# Side-chain preferences at the interface of a minibinder and a PqqD family protein

The target is a PqqD family protein from Bacillota, or possibly one domain of it. Its site combines an exposed strand edge, neighbouring strands and loops, and an adjoining helical surface.

Target sequence: MKLKDTFVTQEMDGEQVMVEADGGFAGMVRSNATAAFIIDQLKTETTKEAILDAMCKKYDAPRAVMAEDVDMVLANLKKIGALDA

Starting minibinder, 73 residues: SRRRRITFSEALEELRRFDMDYSSALFYAFLRGGKLYYRVRYSGVEEEVEVEPTEEEAEEERRIAESLLRRVR

Co-folded model of the target and the binder:
């Protein structure tokens, strides 16, 4: 899975802002640092397990809790059409 | 679920607060008739909220989006 190339991001004061260049998504995503980290993993082809492994290296939280966070971010990215399967 | 309304500054404060306590939070906003709508998701809870920006806040968000889009060329 991978973030579609038409979605672009920028870091702004500890937040991440994301928009779609082709106008298919008429909106803007703002993410906190943790959600932005997950989105950044998706800028190359990856898997949920690889994202979760990266999360475990960065954060001191239970793996199951972080897995719920990854699921939430992926589900919302799917809703706005931001993911390539 | 029913949508509640908050100000744009309240929405940004919530986004920063979740980061301080460790939690994944995702706000995604979309324009509909010139208004921002967003969802907040954390710890398996999803809530859709209407954000009422001032005219100045809406222009700043538009400028940010335009700046990002210029980087794709």
């Amino acid at each position: 899975m991978k973030l579609k190339d038409t979605f672009v991001t920028q870091e702004m004061d500890g937040e991440q802002v994301m928009v779609e260049a082709d106008g298919g998504f008429a909106g803007m995503v703002r993410s906190n640092a943790t959600a932005a980290f997950i989105i950044d993993q998706l800028k190359t082809e990856t898997t949920k397990e690889a994202i979760l492994d990266a999360m475990c290296k960065k954060y001191d939280a239970p793996r199951a809790v972080m897995a719920e966070d990854v699921d939430m971010v992926l589900a919302n990215l799917k809703k706005i059409g931001a993911l390539d399967a | 679920s029913r949508r509640r309304r908050i100000t744009f500054s309240e929405a940004l404060e919530e986004l920063r607060r979740f980061d301080m306590d460790y939690s994944s939070a995702l706000f995604y906003a979309f324009l509909r008739g010139g208004k921002l709508y967003y969802r907040v998701r954390y710890s398996g809870v999803e809530e859709e909220v209407e954000v009422e920006p001032t005219e100045e806040e809406a222009e700043e968000e538009r400028r940010i989006a335009e700046s990002l889009l210029r980087r794709v060329r």

All structures are computed, and each effect comes from comparing predicted interfaces rather than from measurement. Every step makes replacements in the parent, the best design so far. Residues belong to the binder unless marked as the target's.

## The central loop, strand and flanking helices

Introducing Tyr22 to Ile, Ser24 to Pro and Leu26 to Pro is predicted to lower binding. In the parent, Tyr22 and Ser24 hydrogen-bond to target Asp69, and Leu26 lies between the target's strand and helices. The variant cannot be placed reliably, perhaps because proline removes backbone hydrogen-bond donors.

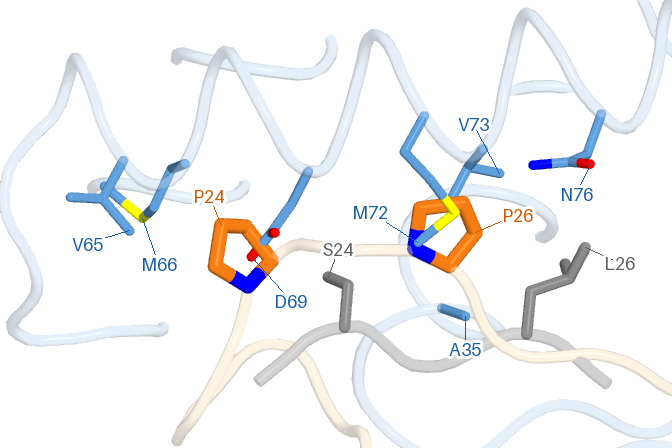
Leu26 to Pro and Ser24 to Pro, overlaid on the parent's pose, with old side chains gray, new ones orange and target residues, including Asp69 and Met72, blue. Each close-up shows one of several predicted models, with close polar atoms joined by dashes; the text follows the consensus of the predictions, so the two can differ.

Against the parent, the variant with Tyr28 to Leu and Arg41 to Glu ties on predicted affinity. Leu28 gives up contact with target Ile80 and a hydrogen bond to target Asn76. Glu41 bonds to that asparagine instead, possibly compensating.

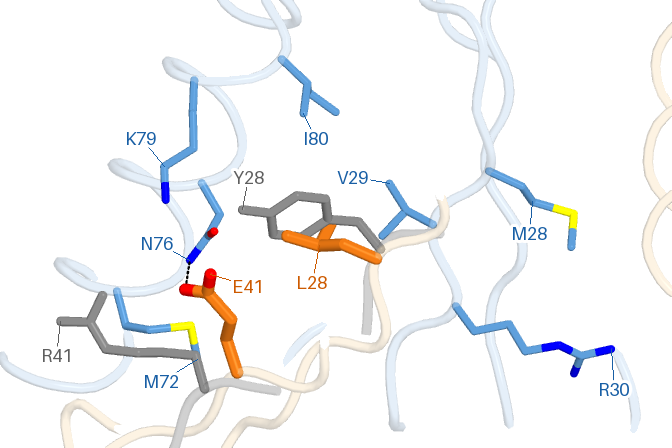
Tyr28 to Leu and Arg41 to Glu, near target Val29, Met72 and Asn76.

Per the model, changing Leu15 to Ala, Phe27 to Lys and Phe30 to Trp probably impairs recognition. No dependable complex emerges. Leu15 normally rests against target Glu15 and Arg30 through Asn32, a surface that alanine may be too small to cover.

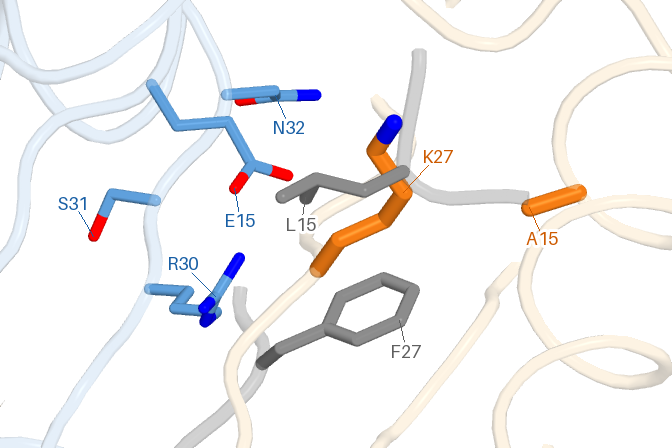
Phe27 to Lys and Leu15 to Ala, beside target Arg30 and Asn32.

Here Arg16 to His, Tyr22 to Met and Ala65 to Trp keep modelled binding steady. His16 trades a salt bridge with target Glu15 for a hydrogen bond, and Met22 loses the bond to target Asp69. Trp65 adds packing against target Val19, Ala26 and Gly27, which may offset these losses.

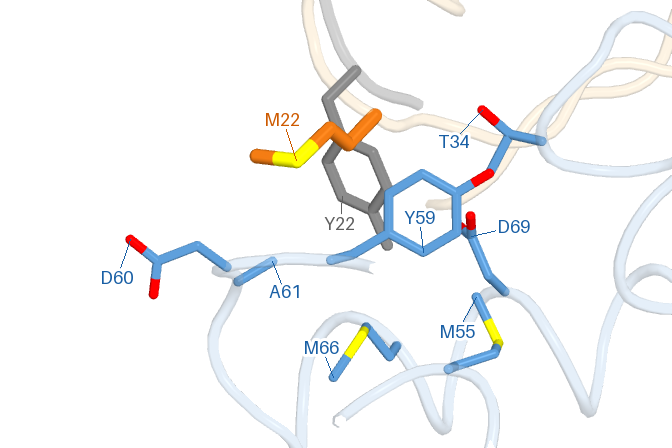
Tyr22 to Met, near target Tyr59, Asp60 and Asp69.

Introducing Leu15 to Gly, Glu61 to Ile and Leu69 to Met is expected to weaken binding. The binder's position becomes uncertain. Glycine has no side chain to pack, and isoleucine cannot keep Glu61's salt bridge with target Arg30; either loss could contribute.

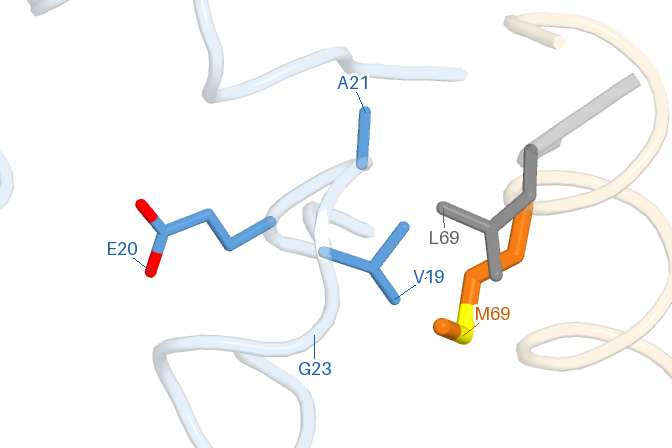
Leu69 to Met, beside target Val19 and Ala21.

Against the parent, the variant with Ala25 to Leu, Ala29 to Val and Phe30 to Leu is level in computed affinity. Positions 25 and 29 lose their backbone bonds to target Asn32 and Met28, respectively, while position 30 stays peripheral. New salt bridges from Arg41 to target Glu68 and Asp69 may restore the balance.

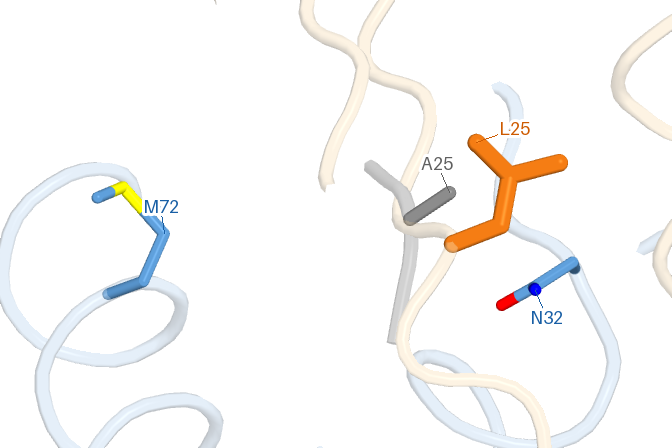
Ala25 to Leu, with target Asn32 and Met72.

Per the model, changing Arg16 to Leu, Phe18 to Asp and Glu61 to Arg probably harms recognition. The variant has no clear placement. It removes the salt-bridge partners of target Glu15 and Arg30, and the latter would plausibly repel the positively charged Arg61.

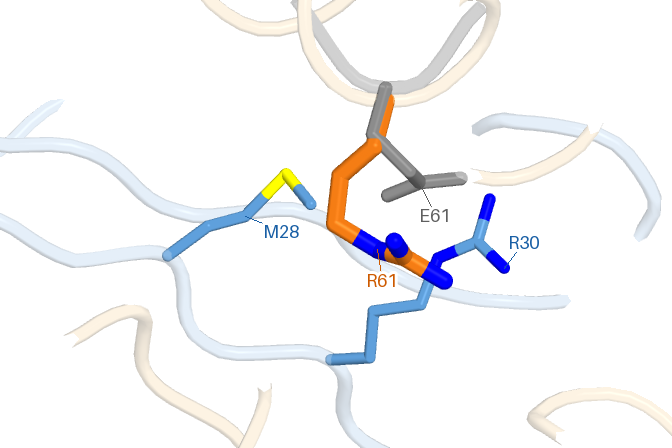
Glu61 to Arg, beside target Met28 and Arg30.

Here Phe18 to Gln, Tyr22 to Met and Leu26 to Tyr lower predicted binding. The complex is poorly defined. Since Met22 is tolerated in an earlier step and Phe18 only grazes the target, suspicion falls on Tyr26, which may be too bulky for leucine's place among target Val29, Ala35, Met72 and Asn76.

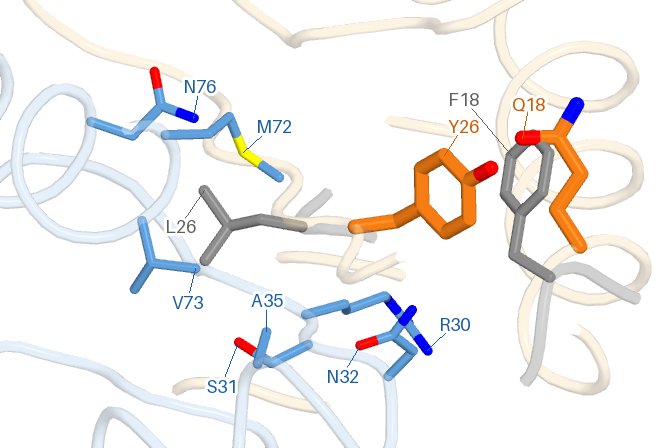
Leu26 to Tyr and Phe18 to Gln, near target Asn32, Ala35 and Met72.

Introducing Leu12 to Val, Ala25 to Leu and Ala65 to Gly is predicted to reduce binding. Docking is uncertain, although Leu25 appears in an earlier tie. Valine may fall short of target Arg30, which Leu12 touches, and glycine may loosen the binder's second helix.

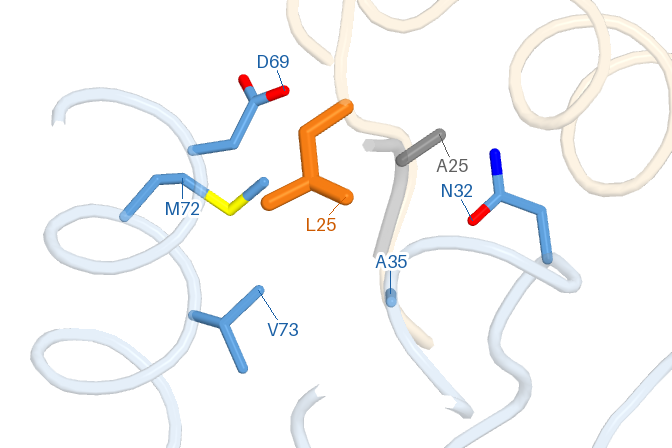
Ala25 to Leu, overlaid on the parent's pose near target Asn32 and Ala35.

## The strand pairing and its surroundings

Against the parent, the variant with Ser24 to Ala, Ala29 to Pro and Arg41 to Phe ties on modelled affinity. Ala24 settles against target Thr34 and Ala35, Pro29 exchanges a backbone bond for packing against target Gly27 and Met28, and Phe41 reaches target Asn76. Leu15 meanwhile loses much of its packing, perhaps cancelling any gain.

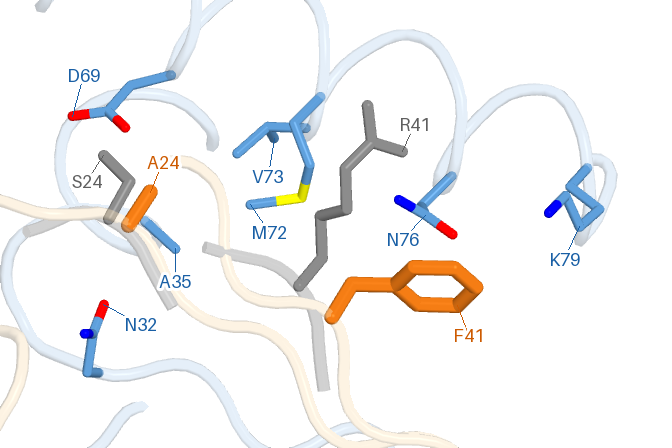
Ser24 to Ala and Arg41 to Phe, near target Ala35, Asp69 and Met72.

Per the model, changing Tyr28 to Phe and Leu31 to Tyr probably leaves recognition intact. Phe28 still touches target Val29, Asn76 and Ile80, while Tyr31 makes no lasting contact. The hydroxyl of Tyr28 seems dispensable, though Arg41 takes over its bond to target Asn76.

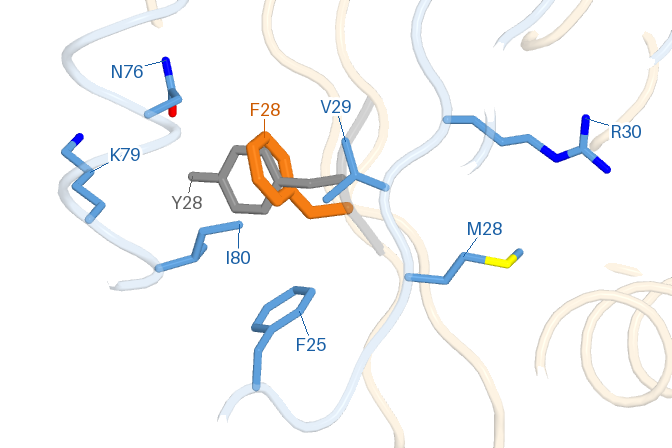
Tyr28 to Phe, beside target Val29, Asn76 and Ile80.

Here Leu15 to Arg and Ile64 to Trp lower computed binding. No reliable arrangement is found. Arg15 would bring positive charge near target Arg30, and tryptophan may crowd the spot where Ile64 meets target Met12. The starting design remains the parent.

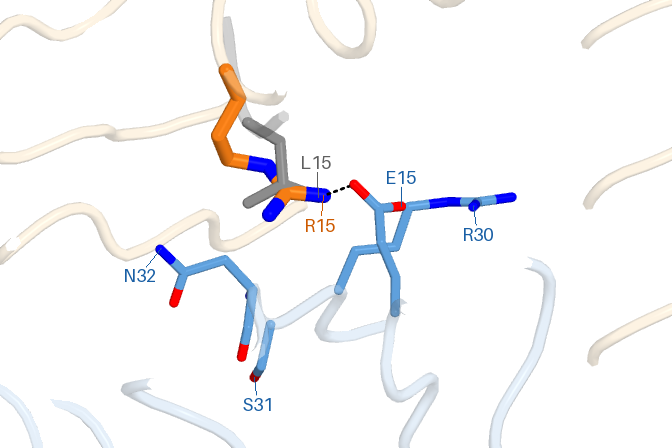
Leu15 to Arg, near target Glu15 and Arg30.

Introducing Phe27 to Met and Ala29 to Pro is predicted to raise binding greatly, and this variant becomes the parent. Met27 keeps the backbone bond to target Arg30 and adds packing against it. Pro29 gives up its backbone bond but nestles among target Phe25, Gly27, Met28 and Val29. Because Pro29 also appears in a tie, the gain may depend on flexible methionine or on the pair together.

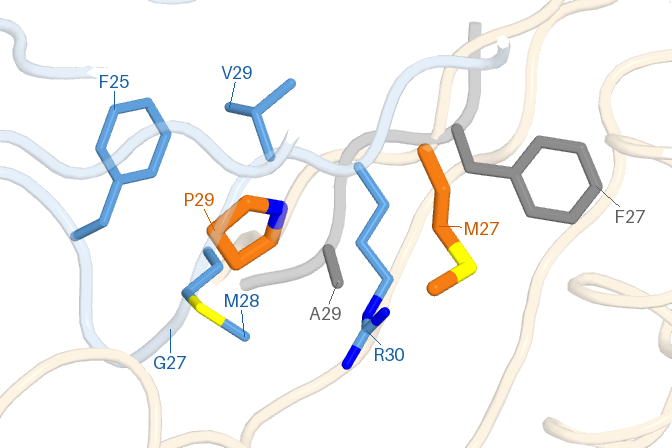
Ala29 to Pro and Phe27 to Met, along target Phe25 and Gly27 through Arg30.

Against this parent, the variant with Leu15 to Lys, Pro29 to Tyr and Arg71 to Asn loses heavily on predicted affinity. Its binding mode is unresolved. Tyrosine may not fit proline's compact niche, and lysine would face target Arg30. Arg71, which only brushes target Gln10, seems less likely to matter.

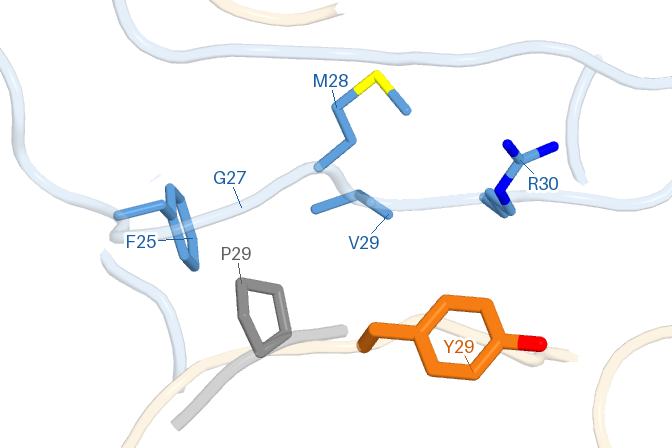
Pro29 to Tyr, overlaid on the parent's pose near target Phe25 and Met28.

## The junction of the target's strand and helices

Per the model, changing Leu12 to Asn and Tyr28 to Met probably impairs recognition severely. The contacts do little to explain this: Met28 retains tyrosine's packing partners, and position 12 stays marginal. Hydrogen bonds are lost from position 28 to target Asn76 and from Ser24 to target Ala35. Asparagine may also destabilize the binder's first helix.

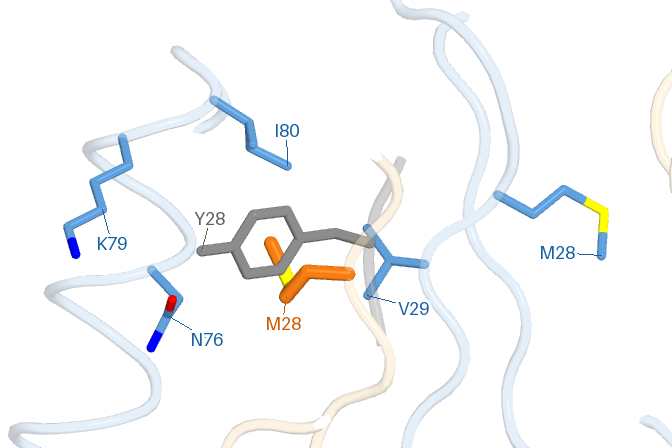
Tyr28 to Met, beside target Val29, Asn76 and Ile80.

Here Phe18 to Arg, Ser24 to Ala and Tyr28 to Ile raise predicted binding sharply, and all are carried forward. Arg18 stays peripheral, Ala24 loses serine's side-chain bonds but keeps its backbone bond to target Asp69, and Ile28 touches only target Val29. Leu26 shifts from target Met72 onto Ala35 and Val73. The smaller side chains may let it seat better, although no single replacement can be credited.

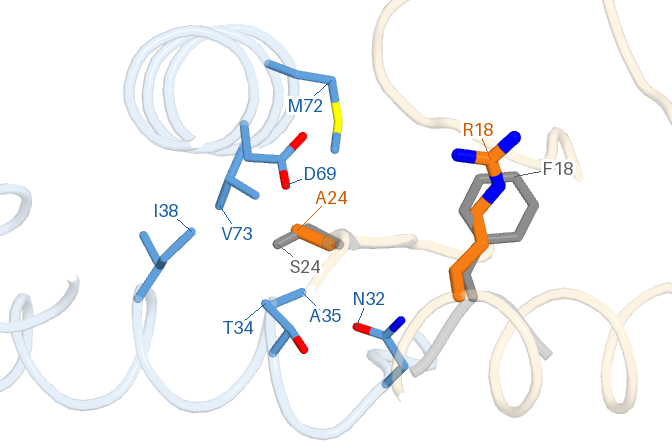
Ser24 to Ala and Phe18 to Arg, near target Asn32, Ala35 and Asp69.

Introducing Ala24 to Pro, Met27 to Phe and Arg71 to Glu is expected to lower binding. Phe27 keeps methionine's contacts, and Glu71 remains marginal. Pro24 touches more of the target's helices but cannot donate the backbone bond to target Asp69, while Leu26 loses target Val73 and Asn76. These losses may outweigh the added packing.

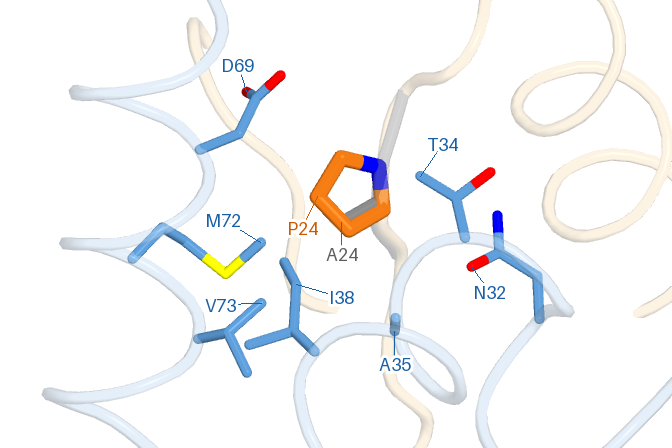
Ala24 to Pro, among target Ala35, Ile38, Asp69 and Val73.

Against the parent, the variant with Ile28 to Lys and Tyr42 to Val falls far behind on computed affinity. It cannot be positioned with confidence. Lysine would put a charge against nonpolar target Val29, while Tyr42, scarcely in contact with the target, may support the binder's own fold.

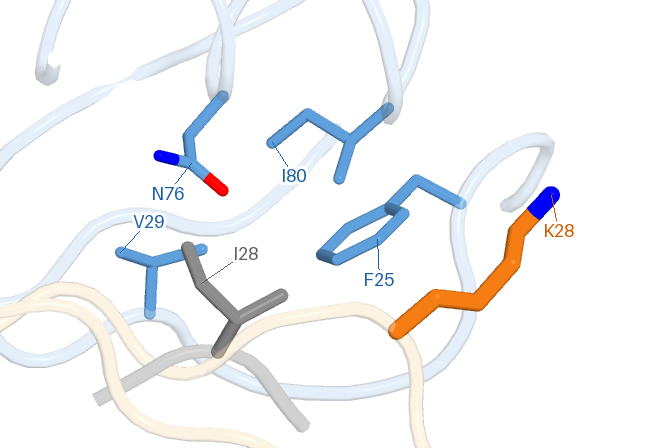
Ile28 to Lys, overlaid on the parent's pose near target Val29 and Ile80.

## The interface as a whole

The best design carries Phe18 to Arg, Ser24 to Ala, Phe27 to Met, Tyr28 to Ile and Ala29 to Pro. Its interface is confidently modelled, and its predicted binding far exceeds that of the start.

Final sequence: SRRRRITFSEALEELRRRDMDYSAALMIPFLRGGKLYYRVRYSGVEEEVEVEPTEEEAEEERRIAESLLRRVR

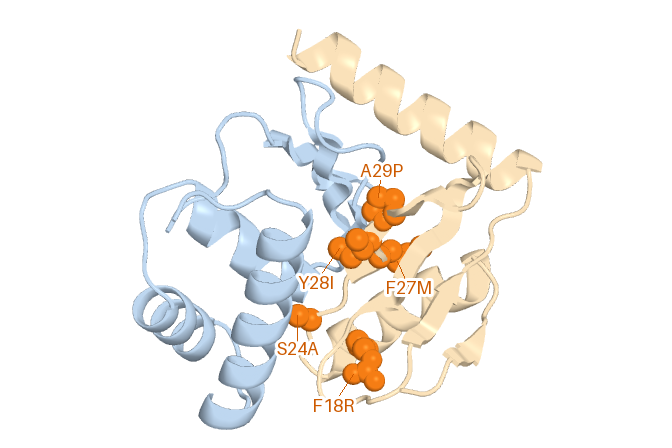
The final complex, with the target pale blue, the binder pale orange and side chains that differ from the start as orange spheres.

The predictions favor an interface carried by residues 24 to 29, with backbone hydrogen bonds to target Asp69, Asn32 and Arg30. The preferred side chains are nonpolar: small alanine at 24, leucine at 26 against the target's helices, and methionine at 27 together with proline at 29. Position 28 accepts several hydrophobic residues, with isoleucine in the best design, although the methionine variant fares poorly. On the flanks, the predictions favor keeping Leu12, Leu15 and the acidic Glu61 around target Arg30.

They disfavor positive charge near that arginine, very small residues at 15, proline at 24 or 26, tyrosine at 26 or 29, and lysine at 28. Each preference is inferred from replacements made in combination.